The target is a thioredoxin family protein from Actinomycetes.

Target sequence: MTRQRRQIILLTQADCALCDHAKRVLVRVAADHPLAVEEIGLDTPAGRDLAVRHGVLFAPGVLLDGTPFGYGRLSEKKLRKALTRHAPPRTHE

Starting nanobody, numbered sequentially along the chain: QVQLQESGGGLVQAGGSLRLSCAASGSNLSTSEMGWYRQAPGKQREFVAISGPNLSFSAGSVKGRFTISRDNAKNTVYLQMNSLEPEDTAVYYCNVYSGSRDYWGQGTQVTVSA

Predicted starting complex, target first:
Amino acid sequence: MTRQRRQIILLTQADCALCDHAKRVLVRVAADHPLAVEEIGLDTPAGRDLAVRHGVLFAPGVLLDGTPFGYGRLSEKKLRKALTRHAPPRTHE
Amino acid sequence: QVQLQESGGGLVQAGGSLRLSCAASGSNLSTSEMGWYRQAPGKQREFVAISGPNLSFSAGSVKGRFTISRDNAKNTVYLQMNSLEPEDTAVYYCNVYSGSRDYWGQGTQVTVSA
């Protein structure tokens, strides 16, 4: 049985070097940790709502399994530490 | 020790398409990050796209128009470039990150005319 992939929402904007950095970090981490990544633009209503709801002050924003992980420069080390934590099982699996 | 050979650049009119290829040799790159960067005259080199074994991205400026793909059996990465605009004119460089080192190709010129 394959472990359930952890869910990442990446909130991005145009002309964003830190967003490009975050994408490189996510690609590297995904090689070792199963991730499902959804990119949502901060120029969309959904992206703005998520940024306000989760306190994301500037791009990129990262949500991990529906909770705020951080914003700004994504730390590979911090992300890898968070991904080693045990995820709760889904109730209807 | 890693050698990169880029191909597929050229002159194309706006709205057109090109497919760039980058063949890697000298190491097995199936688990490595492979990507594309570009540099226009007078500008810094900028990220275009990256592919790892399980996840790929394009830069925001080319999202929806450029797609990276890879063929691990051939140690080759591709960049499909659609809906080209004059602003895409640049030298395009292949990159491989392997063994804690970045390796770069020689670059291939892409020129998009109005």

None of these binders has been made or tested, so every structure and binding effect described is a prediction.

## Trial 1: A59S

What happens when A59, in the binder's CDR2 loop, gains a hydroxyl through A59S?

Result: The mutation is predicted to be harmless, with no clear benefit. Alanine and serine both only graze the target's D20 and K23, and the hydroxyl finds no steady partner. The starting design remains the baseline.

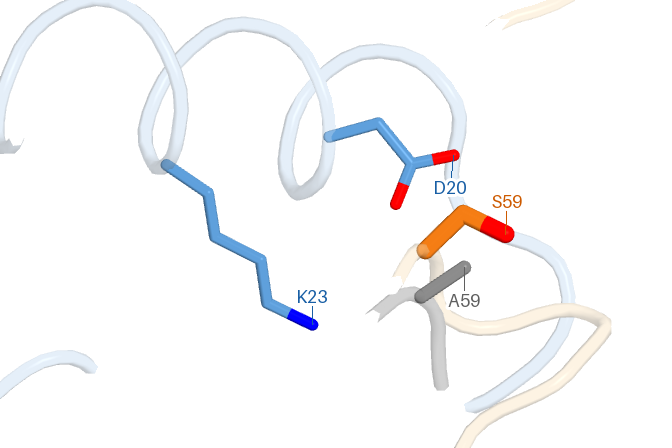
A59S beside the target's D20 and K23, with the old side chain in gray, the new one in orange and target residues in blue. Here and below, any dashes link polar atoms that lie close in one sampled model; the text counts only contacts that most of the models share.

## Trial 2: N54L and L55K

How does CDR2 respond when N54L removes a polar group and L55K adds a positive charge?

Result: The pair is predicted to destabilize the complex severely and is dropped. In the baseline, N54 hydrogen-bonds to the backbone of the target's A30, while L55 rests on a hydrophobic patch formed by helix residues L26, V27 and A30 and strand residue V37. The variant has no reliable modelled placement. Burying a charge on that patch could be costly, but the two mutations cannot be judged separately.

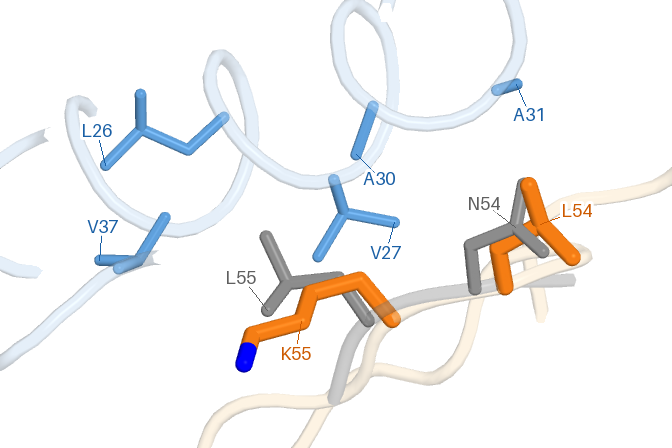
N54L and L55K with the target's L26, V27, A30, A31 and V37.

## Trial 3: L55Y

Does an aromatic side chain, introduced by L55Y alone, suit this CDR2 position?

Result: This variant is predicted to bind much more weakly, so L55 stays. Leucine's contacts with the target's L26, V27, A30 and V37 give way to an uncertain binding arrangement. Tyrosine is larger, more rigid and polar at its tip, and may fit the patch poorly.

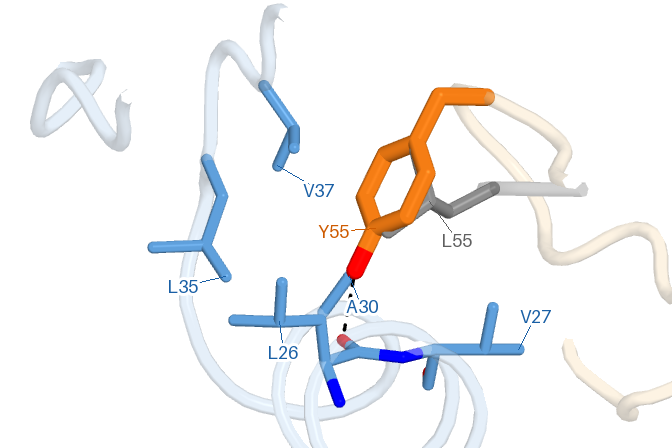
L55Y with the target's L26, V27, A30, L35 and V37.

## Trial 4: P53E

What follows when P53E replaces a rigid CDR2 proline with a flexible, acidic glutamate?

Result: The modelled interaction gets stronger, and P53E enters the baseline. P53 only brushes the target's A31, and E53 makes no lasting contact. Elsewhere, the binder's framework residue F47, already against the target's D20, also reaches R24, while N54 loses its hydrogen bond to A30. The benefit may be indirect, perhaps from a loop that can settle differently without proline.

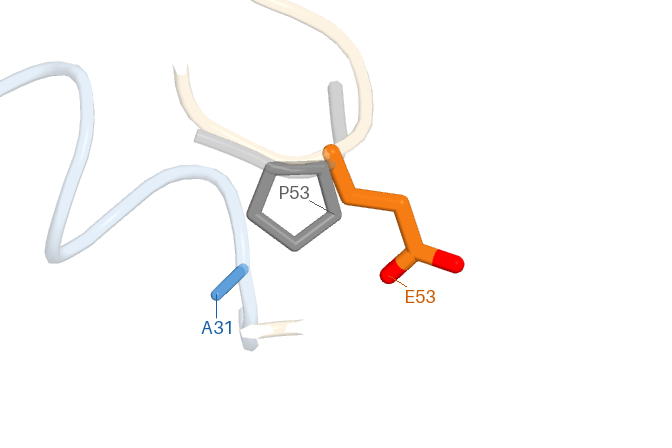
P53E near the target's A31.

## Trial 5: E53P and L55N

What if E53P restores the proline while L55N puts a small polar amide in CDR2?

Result: Together they are predicted to be harmful, and neither is kept. N55 hydrogen-bonds to the backbone of the target's A30 and touches A30 and A31, but gives up leucine's contacts with L26, V27 and V37.

The whole binder shifts. Its E33 moves from the target's R28 to R24, its F47 leaves D20 and R24, its Y37 hydrogen-bonds to D20, and its Q44 meets A14. These new contacts apparently fail to compensate, although the returning proline may share the blame.

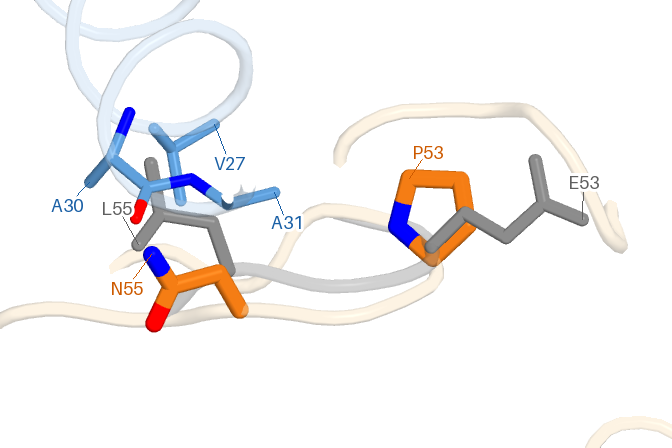
E53P and L55N with the target's V27, A30 and A31, the old binder overlaid on the new pose.

## Trial 6: L55V

How does L55V fare, keeping this CDR2 side chain hydrophobic but shortening it by one carbon?

Result: The modelled interaction gets weaker, and the baseline keeps leucine. V55 still touches the target's V27, A30 and V37 but no longer reaches L26. The binder's F57 picks up the target's L10, evidently without offsetting the loss. Valine seems too short to cover the patch.

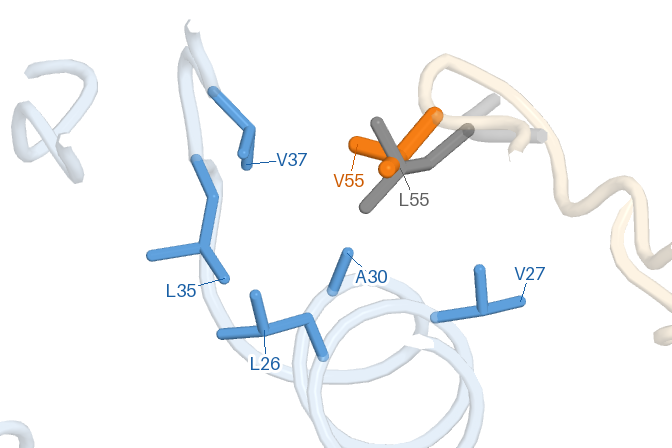
L55V with the target's L26, V27, A30, L35 and V37.

## Trial 7: E33I

In CDR1, what is the effect of E33I, which trades an acidic side chain for a branched hydrophobic one?

Result: The variant is predicted to bind more tightly and becomes the baseline. E33 lies against the target's V27 and R28 and forms a salt bridge with R28. I33 gives up the bridge but touches both residues. An exposed salt bridge competes with water and can be worth little, so isoleucine may gain more by covering V27 and the hydrocarbon part of R28.

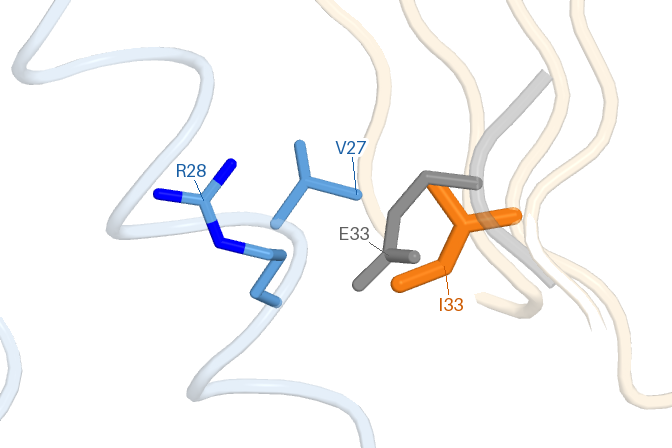
E33I with the target's V27 and R28.

## Trial 8: F57Y

What does adding a hydroxyl to the CDR2 phenylalanine, through F57Y, do?

Result: It is predicted to be very harmful, so F57 stays. Phenylalanine nestles against the target's K23, L26, V27 and V37, whereas tyrosine retains only K23 and V27. The binder's framework residue K63 also loses touch with the target's E39. The hydroxyl probably lacks room or a partner in this hydrophobic spot, displacing the ring.

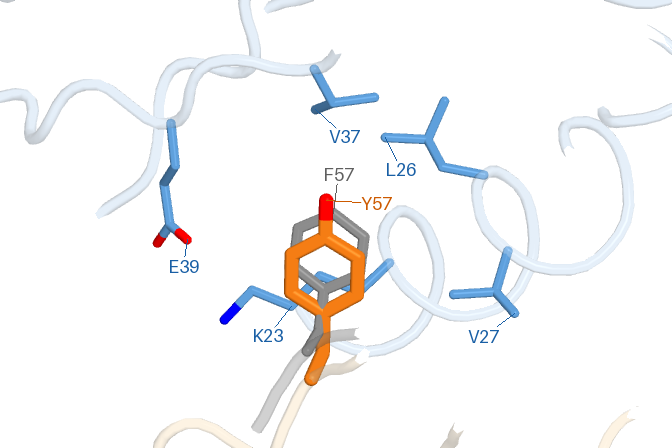
F57Y with the target's K23, L26, V27, V37 and E39.

## Trial 9: F57D

How does the same position handle F57D, a small acidic replacement?

Result: The design is predicted to bind far more weakly and is set aside. No dependable binding arrangement emerges. Aspartate could in principle pair with the target's K23, but it cannot supply the ring's nonpolar surface against L26, V27 and V37, a likely reason for the loss.

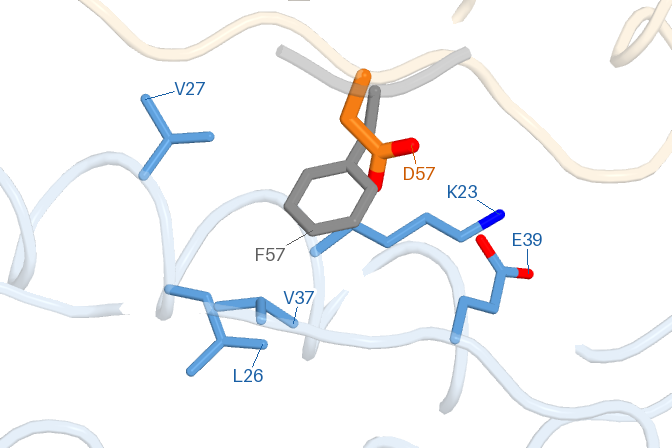
F57D overlaid on the earlier design's pose, with the target's K23, L26, V27, V37 and E39.

## Trial 10: L55P and S58V

What comes of placing both proline and valine in CDR2, through L55P and S58V?

Result: The modelled interaction gets much weaker, leaving the baseline as it was. P55 keeps the target's V37 but loses L26, V27 and A30, and the binder's K63 parts from E39. V58 preserves serine's hydrogen bond to the target's K23, which comes from the binder's backbone. The uncovered patch points toward proline as the cause, though neither mutation is tried alone.

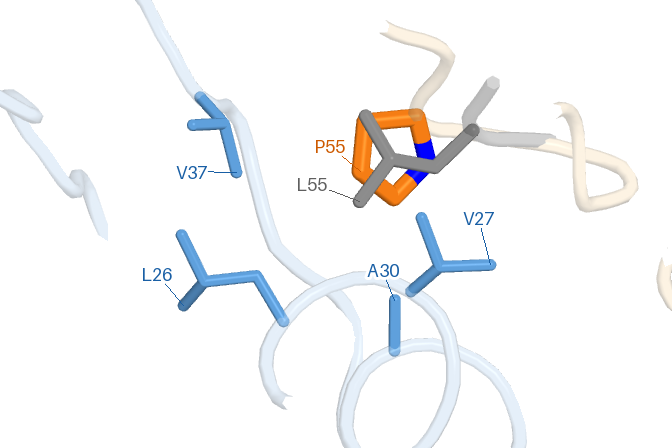
L55P with the target's L26, V27, A30 and V37.

## Trial 11: I33L

Does it matter if I33L exchanges the CDR1 isoleucine for its isomer?

Result: The swap is predicted to destabilize the complex, and I33 is retained. Both side chains touch the target's V27 and R28, so the contacts do not explain the difference. Isoleucine branches closer to the backbone, which may give a better fit here.

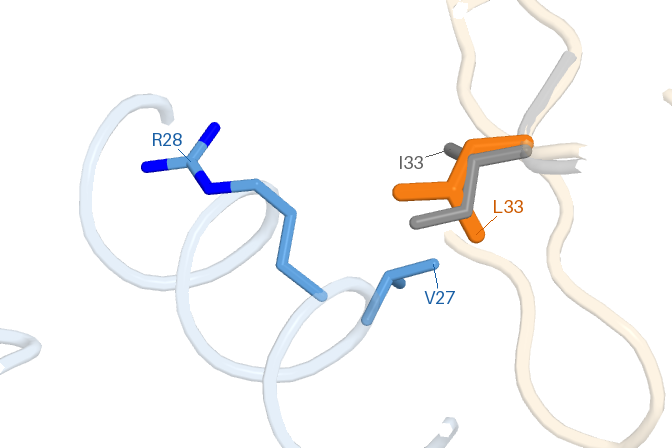
I33L with the target's V27 and R28.

## Trial 12: S30D and L55I

What happens when S30D adds a negative charge to CDR1 and L55I moves a side-chain branch in CDR2?

Result: The combination is predicted to stabilize the complex, and both mutations join the baseline. Neither S30 nor D30 holds a contact with the target, while I55 meets L26, V27, A30 and V37 just as leucine does. A subtly better fit or longer-range attraction to the target's arginines could contribute, but neither mutation can be credited individually.

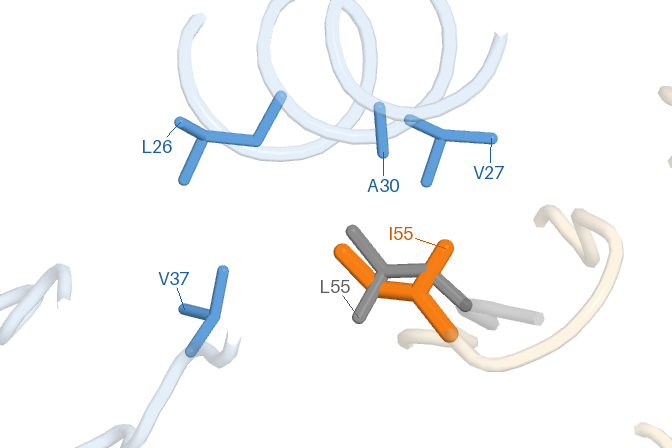
L55I with the target's L26, V27, A30 and V37.

## Trial 13: S51D

How does the binder respond to S51D, which turns a CDR2 serine into aspartate?

Result: It is predicted to bind much more weakly, and serine stays. Either residue only skims the target's V27, but the binder's I55 now loses L26. Aspartate may disturb the loop that positions I55, which would explain how so peripheral a residue can matter.

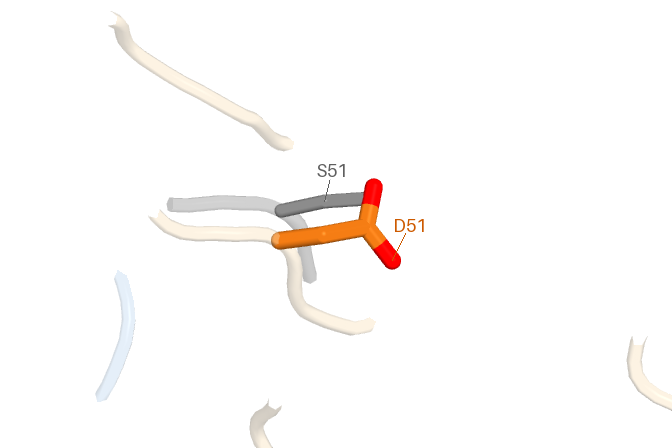
S51D, with no target residue close enough to be drawn.

## Trial 14: T31G and S98Q

What is the effect of removing a CDR1 side chain with T31G while lengthening one in CDR3 with S98Q?

Result: The pair is predicted to be harmful and is not carried forward. Neither position steadily touches the target before or after. Yet the binder's I55 loses the target's L26, its G60 loses a backbone hydrogen bond to D20, and its Y97 leaves R28. Altered loop shape or flexibility could be responsible, through either mutation.

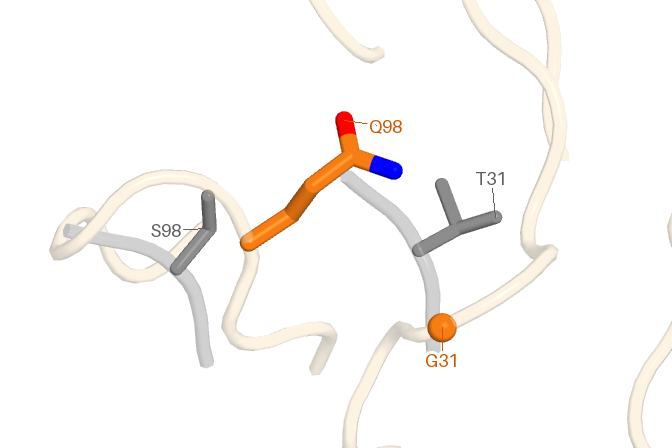
T31G and S98Q, with the old binder overlaid on the new pose and no target residue close enough to be drawn.

## Trial 15: F57E and S58D

How do two adjacent acidic residues, from F57E and S58D, perform in CDR2?

Result: They are predicted to destabilize the complex greatly and are discarded. In the baseline, F57 covers the target's K23, L26, V27 and V37, and the backbone of S58 hydrogen-bonds to K23. The variant cannot be placed with confidence. The outcome echoes F57D, suggesting that losing the ring is costly, although S58D may contribute.

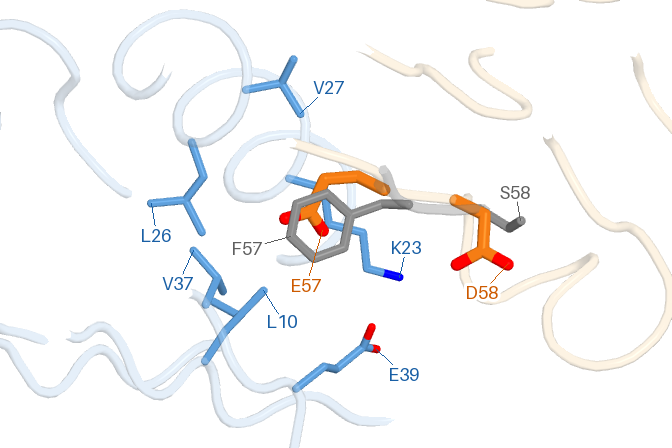
F57E and S58D overlaid on the earlier design's pose, with the target's L10, K23, L26, V27, V37 and E39.

## Trial 16: A59K and Y97W

What if A59K adds a positive charge to CDR2 while Y97W enlarges an aromatic ring in CDR3?

Result: The modelled interaction becomes far weaker, and the baseline stands. A59 sits at the fringe of the target's D20 and K23, and Y97 leans on R28, but the variant's position on the target is uncertain. Lysine might be repelled by K23, or tryptophan might be too bulky; this trial cannot tell.

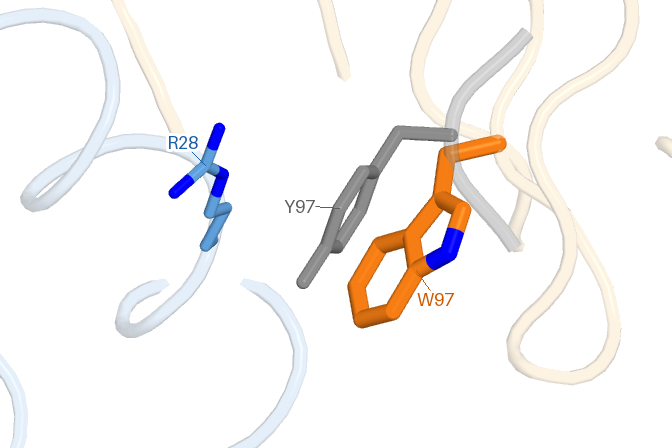
Y97W overlaid on the earlier design's pose, with the target's R28.

## Trial 17: I55F

Does I55F, which supplies an aromatic ring without a hydroxyl, suit CDR2?

Result: It is predicted to be very harmful, so I55 remains. F55 touches the target's L26, V27, A30 and V37, as isoleucine does, and the binder's F57 gains L10. The contacts alone do not account for the decline. Taken with L55Y, it suggests that a bulky, flat ring fits poorly here.

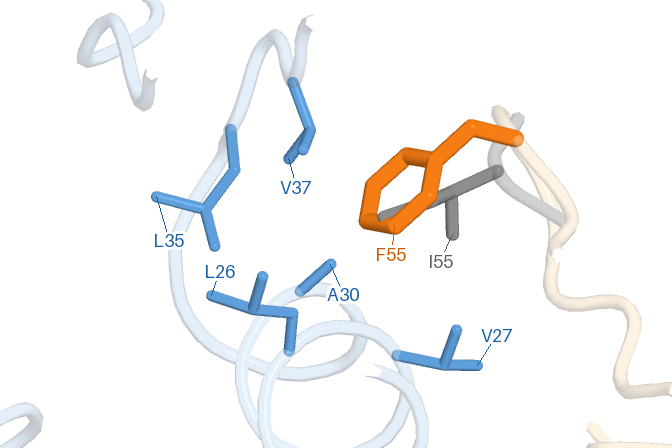
I55F with the target's L26, V27, A30, L35 and V37.

## The final design

The best design carries S30D, E33I, P53E and L55I. It is predicted to bind much more tightly than the starting nanobody, with a confidently modelled interface.

Final sequence: QVQLQESGGGLVQAGGSLRLSCAASGSNLDTSIMGWYRQAPGKQREFVAISGENISFSAGSVKGRFTISRDNAKNTVYLQMNSLEPEDTAVYYCNVYSGSRDYWGQGTQVTVSA

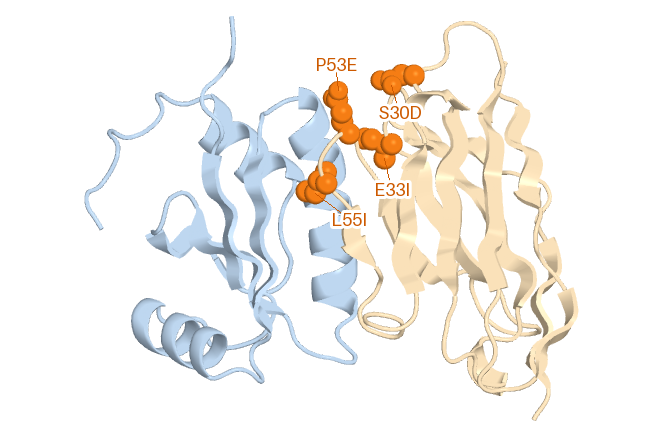
The final complex, with the target in pale blue, the binder in pale orange and side chains that differ from the start as orange spheres.

## What this target wants

The predictions favor close hydrophobic coverage of the target's L26, V27, A30 and V37 by binder positions 55 and 57. Position 55 does best with a medium-sized aliphatic side chain, isoleucine or leucine. Valine and aromatic rings fare worse, as do the combinations containing lysine, asparagine or proline. At position 57, phenylalanine is preferred to both tyrosine and acidic residues. At position 33, against the target's V27 and R28, isoleucine is favored over leucine and even over a salt-bridging glutamate.

Around this core, the modelled binder sets F47 against the target's D20 and R24, I50 against R24 and V27, and Y97 against R28. The backbones of its S58 and G60 hydrogen-bond to K23 and D20, and its K63 forms a salt bridge with E39. These contacts look worth preserving, though none of these positions is varied alone.

Away from direct contact, the predictions favor glutamate over proline at binder position 53 and serine over aspartate at 51, while D30 is supported only alongside I55. Above all, they argue against putting charge, polar groups or excess bulk on the target's hydrophobic patch.